The target is the bacterial non-specific DNA-binding protein Dps.

Target sequence: MTTKNLIGLDKVASEAISVELNKLLANYQVLYMNTRGYHWNIKGEQFFELHVKFEEIYTDLQTKVDELAERILTVGHTPDHSFSRYLEQSEIKEHIQAYRGKECVSGLVEGFSILVKHQRSILEMAGESNDEGTAALMGDYIREQEKLLWMLNAYLH

Starting nanobody, numbered sequentially along the chain: EVQLVESGGGLVQPGGSLRLSCAASGRTDSIYAVGWFRQAPGKGRELVASINTRSGSTYYPDSVEGRFTISRDNAKRMVYLQMNSLRAEDTAVYYCAALSSFYDGPFEIYWGQGTQVTVSS

The two are predicted to dock like this:
């Protein structure tokens, strides 16, 4: 009986996790593009710190996009790889014409809040199926992004 | 903590050149970007150049584009500002500033003490 995948995880559980990882991947892609837009278009007195920080953030998002796609492959499924599919699946919406720091940073707070919430849900699913690899990945992202949210929120006040 | 020390300021005639240096010391591994700012009497600080210390990407405002060049030497923990075709309006105190990564520490700009540049006949 082939109830386990290549890495010894339950096939049904891994399929469910891969569906959620693909939704997460879609959210990452939309947030990545929004953050690139913030980096390109930011204006004002805080240009130096924001222009650089937006670049730092989208660079990190790009790295995590690859990690998510490879985790989906590792649990035996195919990562989505089309813009239209990402736009369908993402809860994060495209954010255009944001030119000022508070607009851009508010968009990031909203986006990362969505990511952290979804990653907590995936972490719980992974724990229930003994998928420690996915759980550890989600835990690392959550820890980093909670700190980032605190710092972004401090900027807004 | 990060300490920044500027050098290379001085008196120069219009059309002349100067090279400013910024030496970084302390916990420099978290620095993600370095910028040069200037402040003329009675005015606020103005960014004139920046560099992402990891990617090498640079930025210049229109007022100095084509005349100023920022560069880095990571091995020496140095950042330079080459200023060419200097004008009277470039007269200011020039400050080096460093920005740390969000992921490695607080959202904080570290400032140097400043170095005076005077462009005068």
């Amino acid at each position: 009986m082939t109830t386990k995948n290549l890495i010894g995880l339950d096939k049904v559980a891994s399929e469910a996790i891969s569906v959620e990882l693909n939704k997460l991947l879609a959210n990452y892609q939309v947030l990545y593009m929004n953050t690139r837009g913030y980096h390109w278009n930011i204006k004002g007195e805080q240009f130096f710190e924001l222009h650089v920080k937006f670049e730092e953030i989208y660079t990190d998002l790009q790295t995590k996009v690859d990690e998510l796609a490879e985790r989906i492959l590792t649990v035996g499924h195919t990562p989505d790889h089309s813009f239209s599919r990402y736009l369908e699946q993402s809860e994060i919406k495209e954010h255009i014409q944001a030119y000022r720091g508070k607009e851009c940073v508010s968009g990031l707070v909203e986006g990362f809040s969505i990511l952290v919430k979804h990653q907590r849900s995936i972490l719980e699913m992974a724990g229930e199926s003994n998928d420690e690899g996915t759980a550890a990945l989600m835990g690392d992202y959550i820890r980093e992004q909670e700190k980032l949210l605190w710092m972004l929120n401090a900027y807004l006040h | 903590e990060v300490q920044l020390v500027e050098s290379g300021g001085g008196l120069v005639q219009p059309g002349g050149s100067l090279r400013l240096s910024c030496a970084a010391s302390g916990r420099t591994d978290s620095i993600y970007a370095v910028g040069w700012f200037r402040q003329a009497p009675g005015k606020g600080r103005e960014l004139v150049a920046s560099i992402n210390t990891r990617s090498g990407s640079t930025y210049y405002p229109d007022s100095v584009e084509g005349r100023f060049t920022i560069s880095r030497d990571n091995a020496k923990r140095m950042v330079y500002l080459q200023m060419n075709s200097l004008r009277a309006e470039d007269t200011a105190v020039y400050y080096c500033a460093a920005l740390s990564s969000f992921y490695d520490g607080p959202f904080e700009i570290y400032w140097g003490q400043g170095t005076q540049v005077t462009v005068s006949s």

All structures and binding effects here are computed predictions, and experiments might show something different.

## Mutant 1: Y32R+Y103L

With Y32R+Y103L in place, predicted binding rises. In CDR1, Tyr32 lies against target Val52 and Glu56; arginine keeps the valine contact and forms salt bridges with Glu55 and Glu56. In CDR3, Tyr103 only grazes the target, whereas leucine settles against its Glu56, Ile57 and Asp60.

The nanobody also shifts, bringing its Ser50 onto target Phe47 and its Ala97 onto target Phe48, while its Tyr59 gains a hydrogen bond to the backbone of target Gly44. Binder Ala33 and Phe107 lose contact with target Val52 and Lys53, respectively. Charge pairing and better packing are both plausible contributors, but their effects cannot be separated. Both substitutions are carried forward.

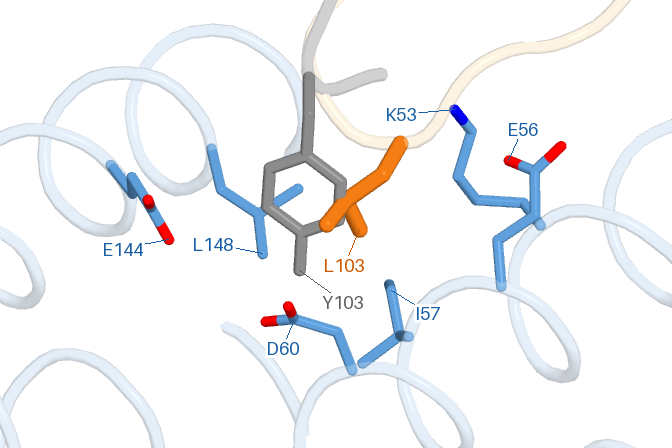
Y103L with target Lys53, Glu56, Ile57, Asp60, Glu144 and Leu148, showing the old side chain in gray, the new one in orange and the target's residues in blue. These views use one predicted model apiece and draw its polar contacts as dashes; the text follows the consensus of the predictions, so the two can differ.

## Mutant 2: S50F

The consequence of S50F is weaker predicted binding than in the best design so far. Ser50 in CDR2 rests against target Phe47 and Phe48, and phenylalanine extends that contact to His51 and Val52. However, binder Arg32 loses its salt bridge to target Glu55, and binder Tyr59 its hydrogen bond to target Gly44. The ring probably needs enough room to disturb the fit elsewhere, so serine stays.

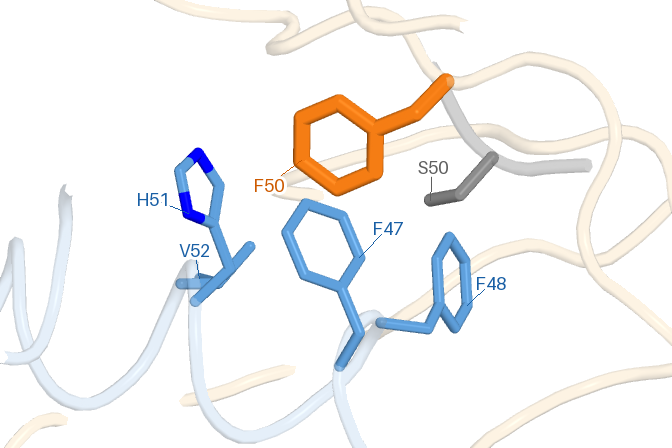
S50F beside target Phe47, Phe48, His51 and Val52.

## Mutant 3: R32K

Predicted affinity improves with R32K. Like the arginine it replaces, Lys32 touches target Val52 and pairs with Glu56, but it gives up the salt bridge to Glu55. The contacts do not explain the gain, though they suggest that this position need not engage both glutamates. Lysine joins Leu103 in the best design so far.

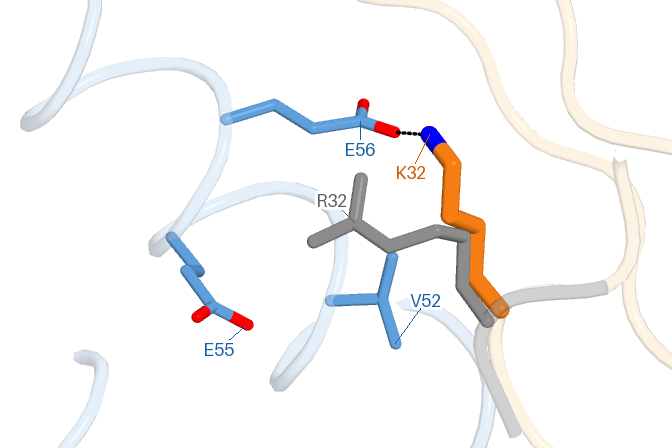
R32K with target Val52, Glu55 and Glu56.

## Mutant 4: A33L+L99T

Applied to the best design so far, A33L+L99T strongly disfavors modelled binding. Before the change, Ala33 in CDR1 touches target Phe48, and Leu99 in CDR3 spans target Phe48, Glu49 and Val52. The mutant cannot be placed reliably on the target, so there are no new contacts to read. Crowding at position 33 or loss of hydrophobic surface at 99 could each be responsible. Neither substitution is kept.

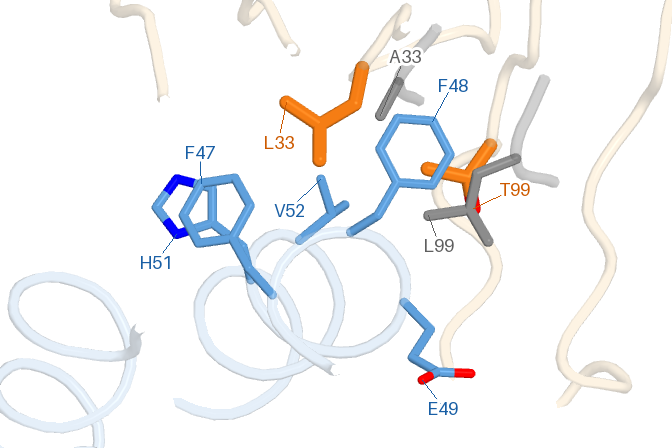
A33L+L99T with target Phe47, Phe48, Glu49, His51 and Val52.

## Mutant 5: A33S+D104S

The A33S+D104S mutant is expected to bind less tightly than the best design so far. Ser33 preserves alanine's contact with target Phe48 and adds a hydrogen bond to its backbone. In CDR3, Ser104 still touches target Lys147 but lacks the backbone hydrogen bond that Asp104 makes there.

Other contacts rearrange: binder Asn52 gains a hydrogen bond to target His51, while binder Leu103 and Gly105 lose backbone bonds to target Glu56 and Lys53. A looser CDR3 may outweigh the gains, although neither substitution can be singled out. Both are dropped.

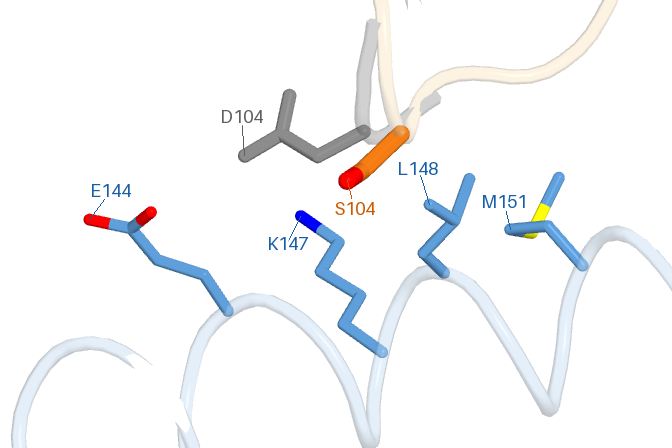
D104S near target Glu144, Lys147, Leu148 and Met151.

## Mutant 6: S101D+L103I

With S101D+L103I in place, predicted binding falls sharply. In the best design so far, Ser101 of CDR3 hydrogen-bonds to target Glu56, and Leu103 combines side-chain packing with backbone bonds to target Lys53 and Glu56. Neither replacement holds a stable contact, and the nanobody shifts, with its Lys32 leaving target Val52.

An aspartate facing a glutamate should be repelled, and isoleucine, which branches close to the backbone, may not fit as leucine does. Either could dislodge the loop, and the pair is discarded.

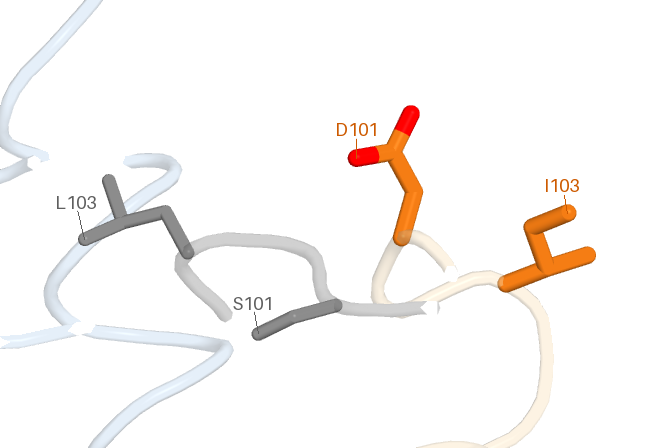
S101D+L103I with the old binder laid onto the new pose, where no target residue is close enough to be drawn.

## Mutant 7: S101R

S101R results in much weaker predicted binding. Arginine replaces serine's hydrogen bond to target Glu56 with a salt bridge, but it also brings its positive charge close to target Lys53. Binder Lys32 loses its own bridge to Glu56, and binder Phe102 loses its backbone bond to Lys53.

The new ion pair thus seems to come at the expense of existing interactions. A small, neutral hydroxyl probably suits this spot between opposite charges, which would also fit the preceding mutant. Ser101 stays.

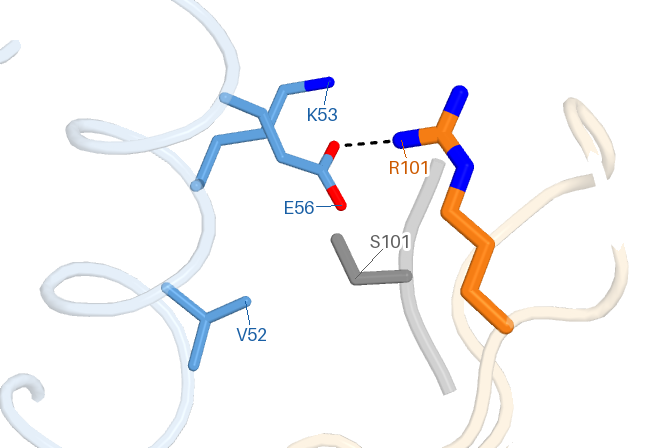
S101R beside target Val52, Lys53 and Glu56.

## Mutant 8: A98R+L99I

Computed affinity is badly compromised by A98R+L99I. Position 98 in CDR3 only brushes target Phe48, whether it is alanine or arginine. Ile99 retains leucine's contacts with target Phe48 and Glu49 but no longer reaches Val52. In addition, binder Ile109 comes away from target Phe48, and binder Leu103 from target Glu56. The bulky arginine, the altered branching at 99 or both may reshape the loop. Neither is carried forward.

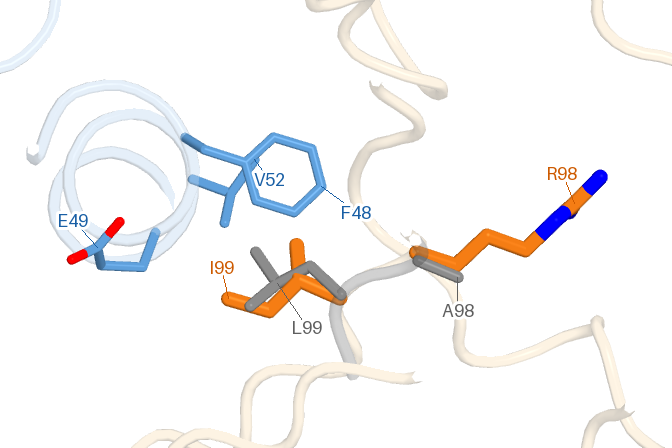
A98R+L99I with target Phe48, Glu49 and Val52.

## Mutant 9: A97F

Introduced into the best design so far, A97F heavily disfavors binding in the prediction. Ala97, at the base of CDR3, sits directly against target Phe48, and with phenylalanine there no dependable binding arrangement emerges. The likely reading is that a methyl group leaves room for the target's ring, whereas a second ring competes for that space. Alanine is retained.

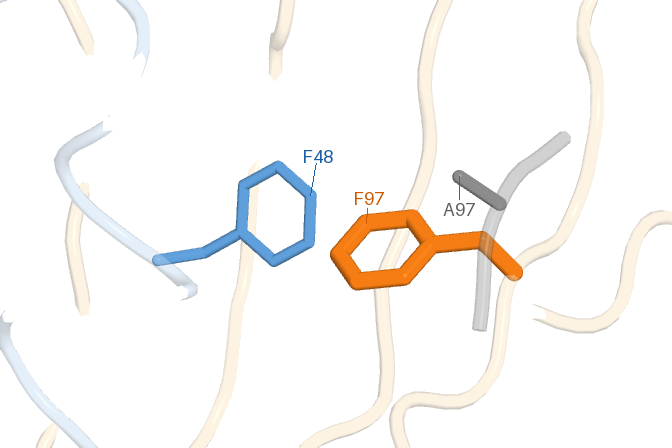
A97F with target Phe48.

## Mutant 10: L99K+F107Y

The L99K+F107Y mutant is predicted to bind far less tightly than the best design so far. Leu99 normally covers target Phe48, Glu49 and Val52, while Phe107, further along CDR3, lies against target Glu49 and Tyr155. The mutant complex is too uncertain to assign contacts. Burying lysine's charge against a hydrophobic patch could be costly, but the added hydroxyl at 107 may also contribute. Both substitutions are set aside.

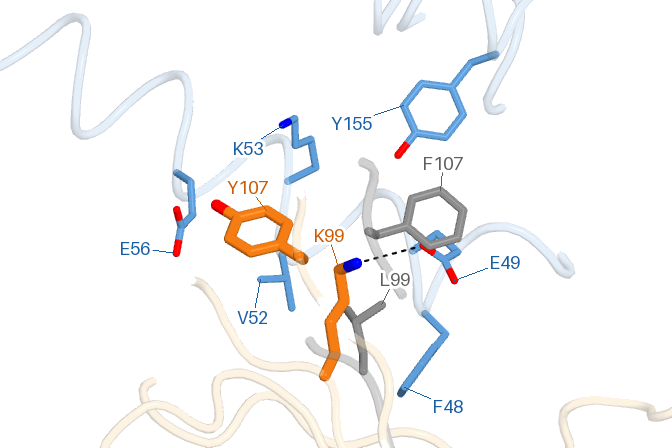
L99K+F107Y with target Phe48, Glu49, Val52, Lys53, Glu56 and Tyr155.

## Mutant 11: R54T+L99M

With R54T+L99M in place, modelled binding drops steeply. Arg54 in CDR2 forms a salt bridge with target Glu55, whereas threonine makes no lasting contact. Met99 reaches the same target residues as leucine. Elsewhere, binder Lys32 loses its bridge to target Glu56, and binder Gly105 its backbone bond to target Lys53.

Losing these ion pairs is an appealing explanation, but methionine may also fit less well despite having the same neighbors. Arg54 and Leu99 both stay.

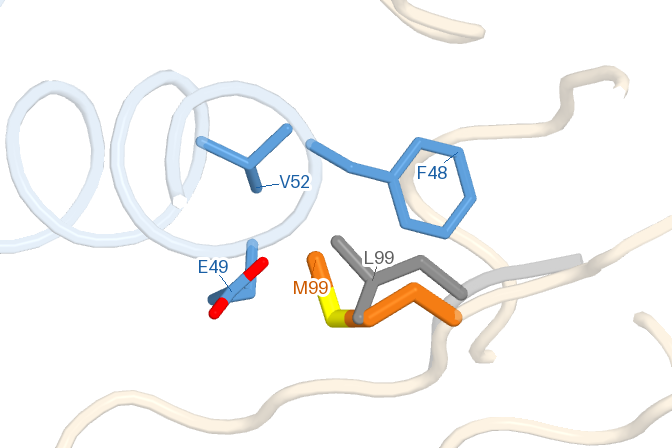
L99M beside target Phe48, Glu49 and Val52.

## Mutant 12: G105E

The consequence of G105E is stronger predicted binding. Gly105 in CDR3 makes a backbone hydrogen bond to target Lys53, and glutamate keeps that bond without adding a contact, so the contacts leave the gain unexplained. Replacing glycine may restrain the loop, or the negative charge may suit the nearby target lysines, but both ideas are conjecture. Glu105 joins Lys32 and Leu103 in the best design so far.

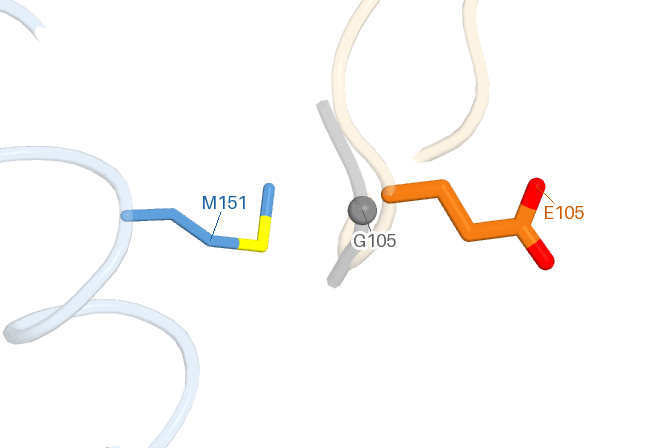
G105E near target Met151.

## Mutant 13: F107L

Predicted affinity is reduced by F107L. Binder Phe107 touches both Glu49 and Tyr155 of the target, while leucine reaches only Glu49. Binder Leu103 also loses its backbone bond to target Lys53. Hydrophobicity alone appears insufficient here: the ring's reach toward Tyr155 may help keep CDR3 seated. Phenylalanine is kept.

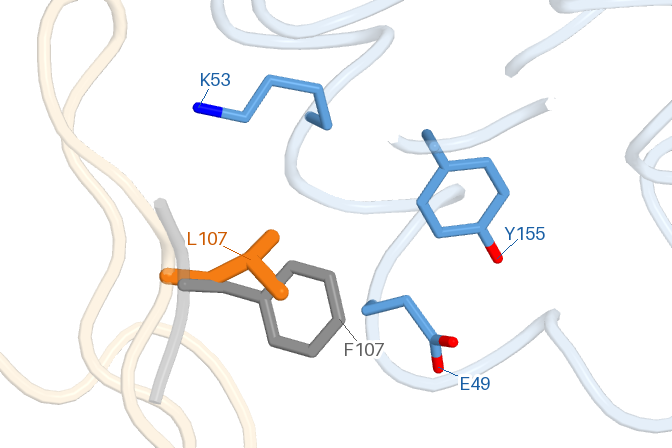
F107L with target Glu49, Lys53 and Tyr155.

## Mutant 14: L103F

Applied to the best design so far, L103F is roughly neutral for predicted binding. Phenylalanine keeps leucine's packing against target Glu56, Ile57 and Asp60 and extends to Leu148. Its backbone still bonds to target Glu56, but no longer to Lys53. The extra packing and the lost bond may about cancel. With no clear advantage to the ring, Leu103 remains.

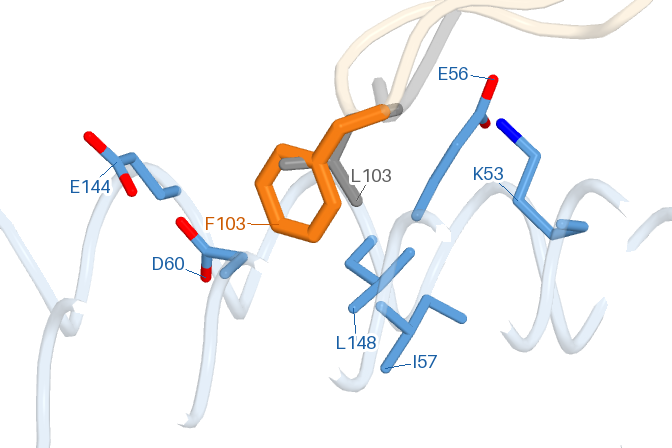
L103F among target Lys53, Glu56, Ile57, Asp60, Glu144 and Leu148.

## Mutant 15: L99N

Taken alone, L99N is expected to make the nanobody bind less tightly than the best design so far. Asparagine still touches target Phe48 and adds a hydrogen bond to its backbone, but gives up leucine's contacts with Glu49 and Val52. Here position 99 changes without a partner substitution, and the result suggests that a polar bond does not repay the loss of broad nonpolar packing. Leucine stays.

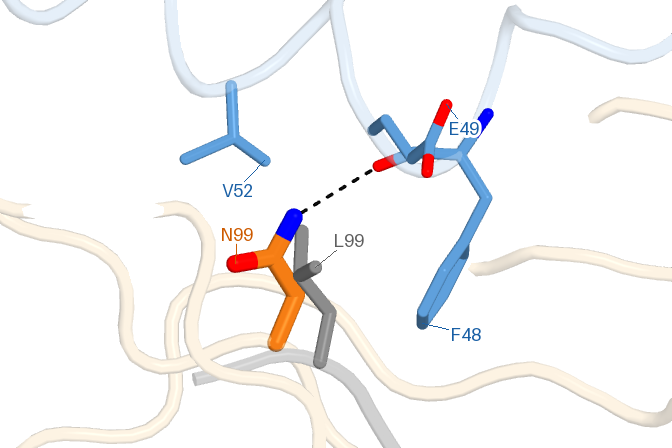
L99N with target Phe48, Glu49 and Val52.

## Mutant 16: S50Q

With S50Q in place, computed binding falls. Glutamine touches target Phe47 and Phe48 just as serine does, yet binder Tyr59 loses its hydrogen bond to target Gly44, and binder Asp104 trades its backbone bond to target Lys147 for simple packing. Phenylalanine at position 50 costs the same Tyr59 bond, which points to size more than polarity as the difficulty. Serine is retained.

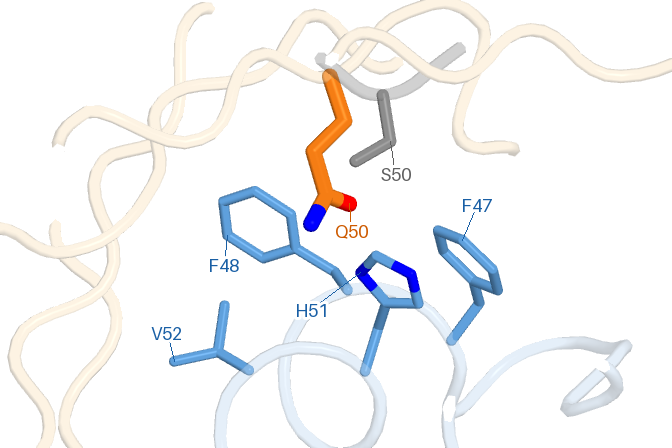
S50Q beside target Phe47, Phe48, His51 and Val52.

## Mutant 17: G35S

G35S leads to greatly weakened binding in the prediction. Gly35 in CDR1 hardly meets target Phe48, while serine makes direct contact with it. At the same time, binder Ser50 loses that ring, and framework Leu47 loses both target Phe47 and Phe48, though it gains a backbone bond to target Glu45. Even this small side chain seems to take up space that Phe48 needs to nestle into the binder. Glycine stays.

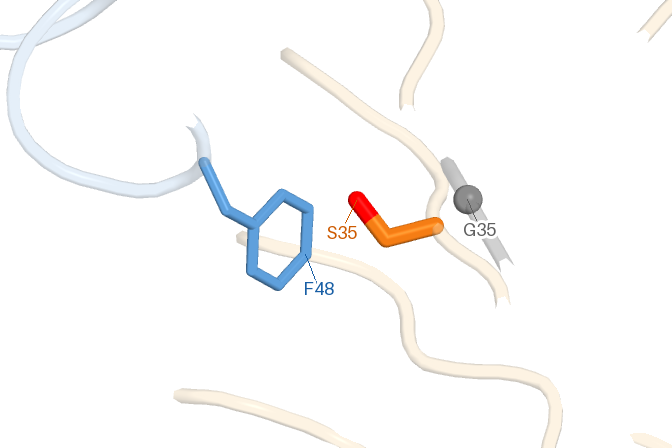
G35S with target Phe48.

## The best design and what Dps asks of a binder

The best design overall carries Y32K+Y103L+G105E. It is predicted to bind far better than the starting nanobody, and its interface is modelled with confidence.

Final sequence: EVQLVESGGGLVQPGGSLRLSCAASGRTDSIKAVGWFRQAPGKGRELVASINTRSGSTYYPDSVEGRFTISRDNAKRMVYLQMNSLRAEDTAVYYCAALSSFLDEPFEIYWGQGTQVTVSS

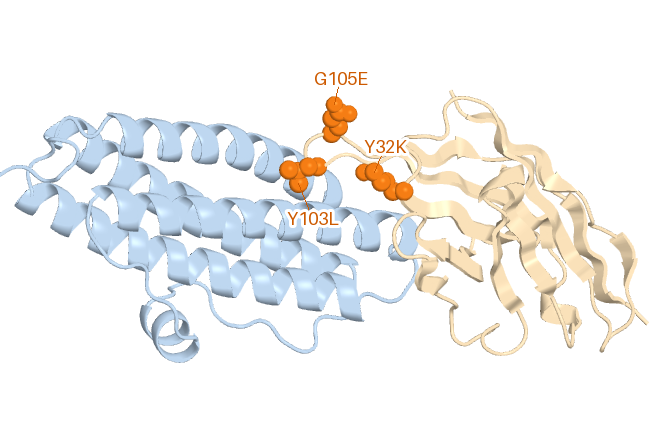
The whole final complex, with the target in pale blue, the binder in pale orange and the side chains that differ from the start as orange spheres.

The predictions favor a binder that surrounds target Phe48 without crowding it. Binder Phe37, Leu47, Leu99 and Ile109 supply hydrophobic walls, while small residues at Ala33, Gly35, Ser50 and Ala97 appear to leave room for the ring. Leucine at 99 also reaches target Val52, and no mutant replacing it does as well. Alongside, binder Tyr59 rests on target Lys43 and Phe47 and bonds to the Gly44 backbone.

Along the target helix, the favored design pairs Glu55 and Glu56 with positive side chains, Arg54 and Lys32, and offers Glu56 a small neutral partner in Ser101. CDR3 makes backbone hydrogen bonds to target Lys53, Glu56 and Lys147. Within that loop, the predictions favor leucine or phenylalanine at 103 against target Ile57, glutamate over glycine at 105, and phenylalanine over leucine at 107 to reach target Tyr155.

They argue against added bulk around target Phe48, a charge at binder position 101 and a polar side chain at 99. A new contact is not enough to recommend a substitution, since several mutants gain one, lose others and are predicted to bind less well.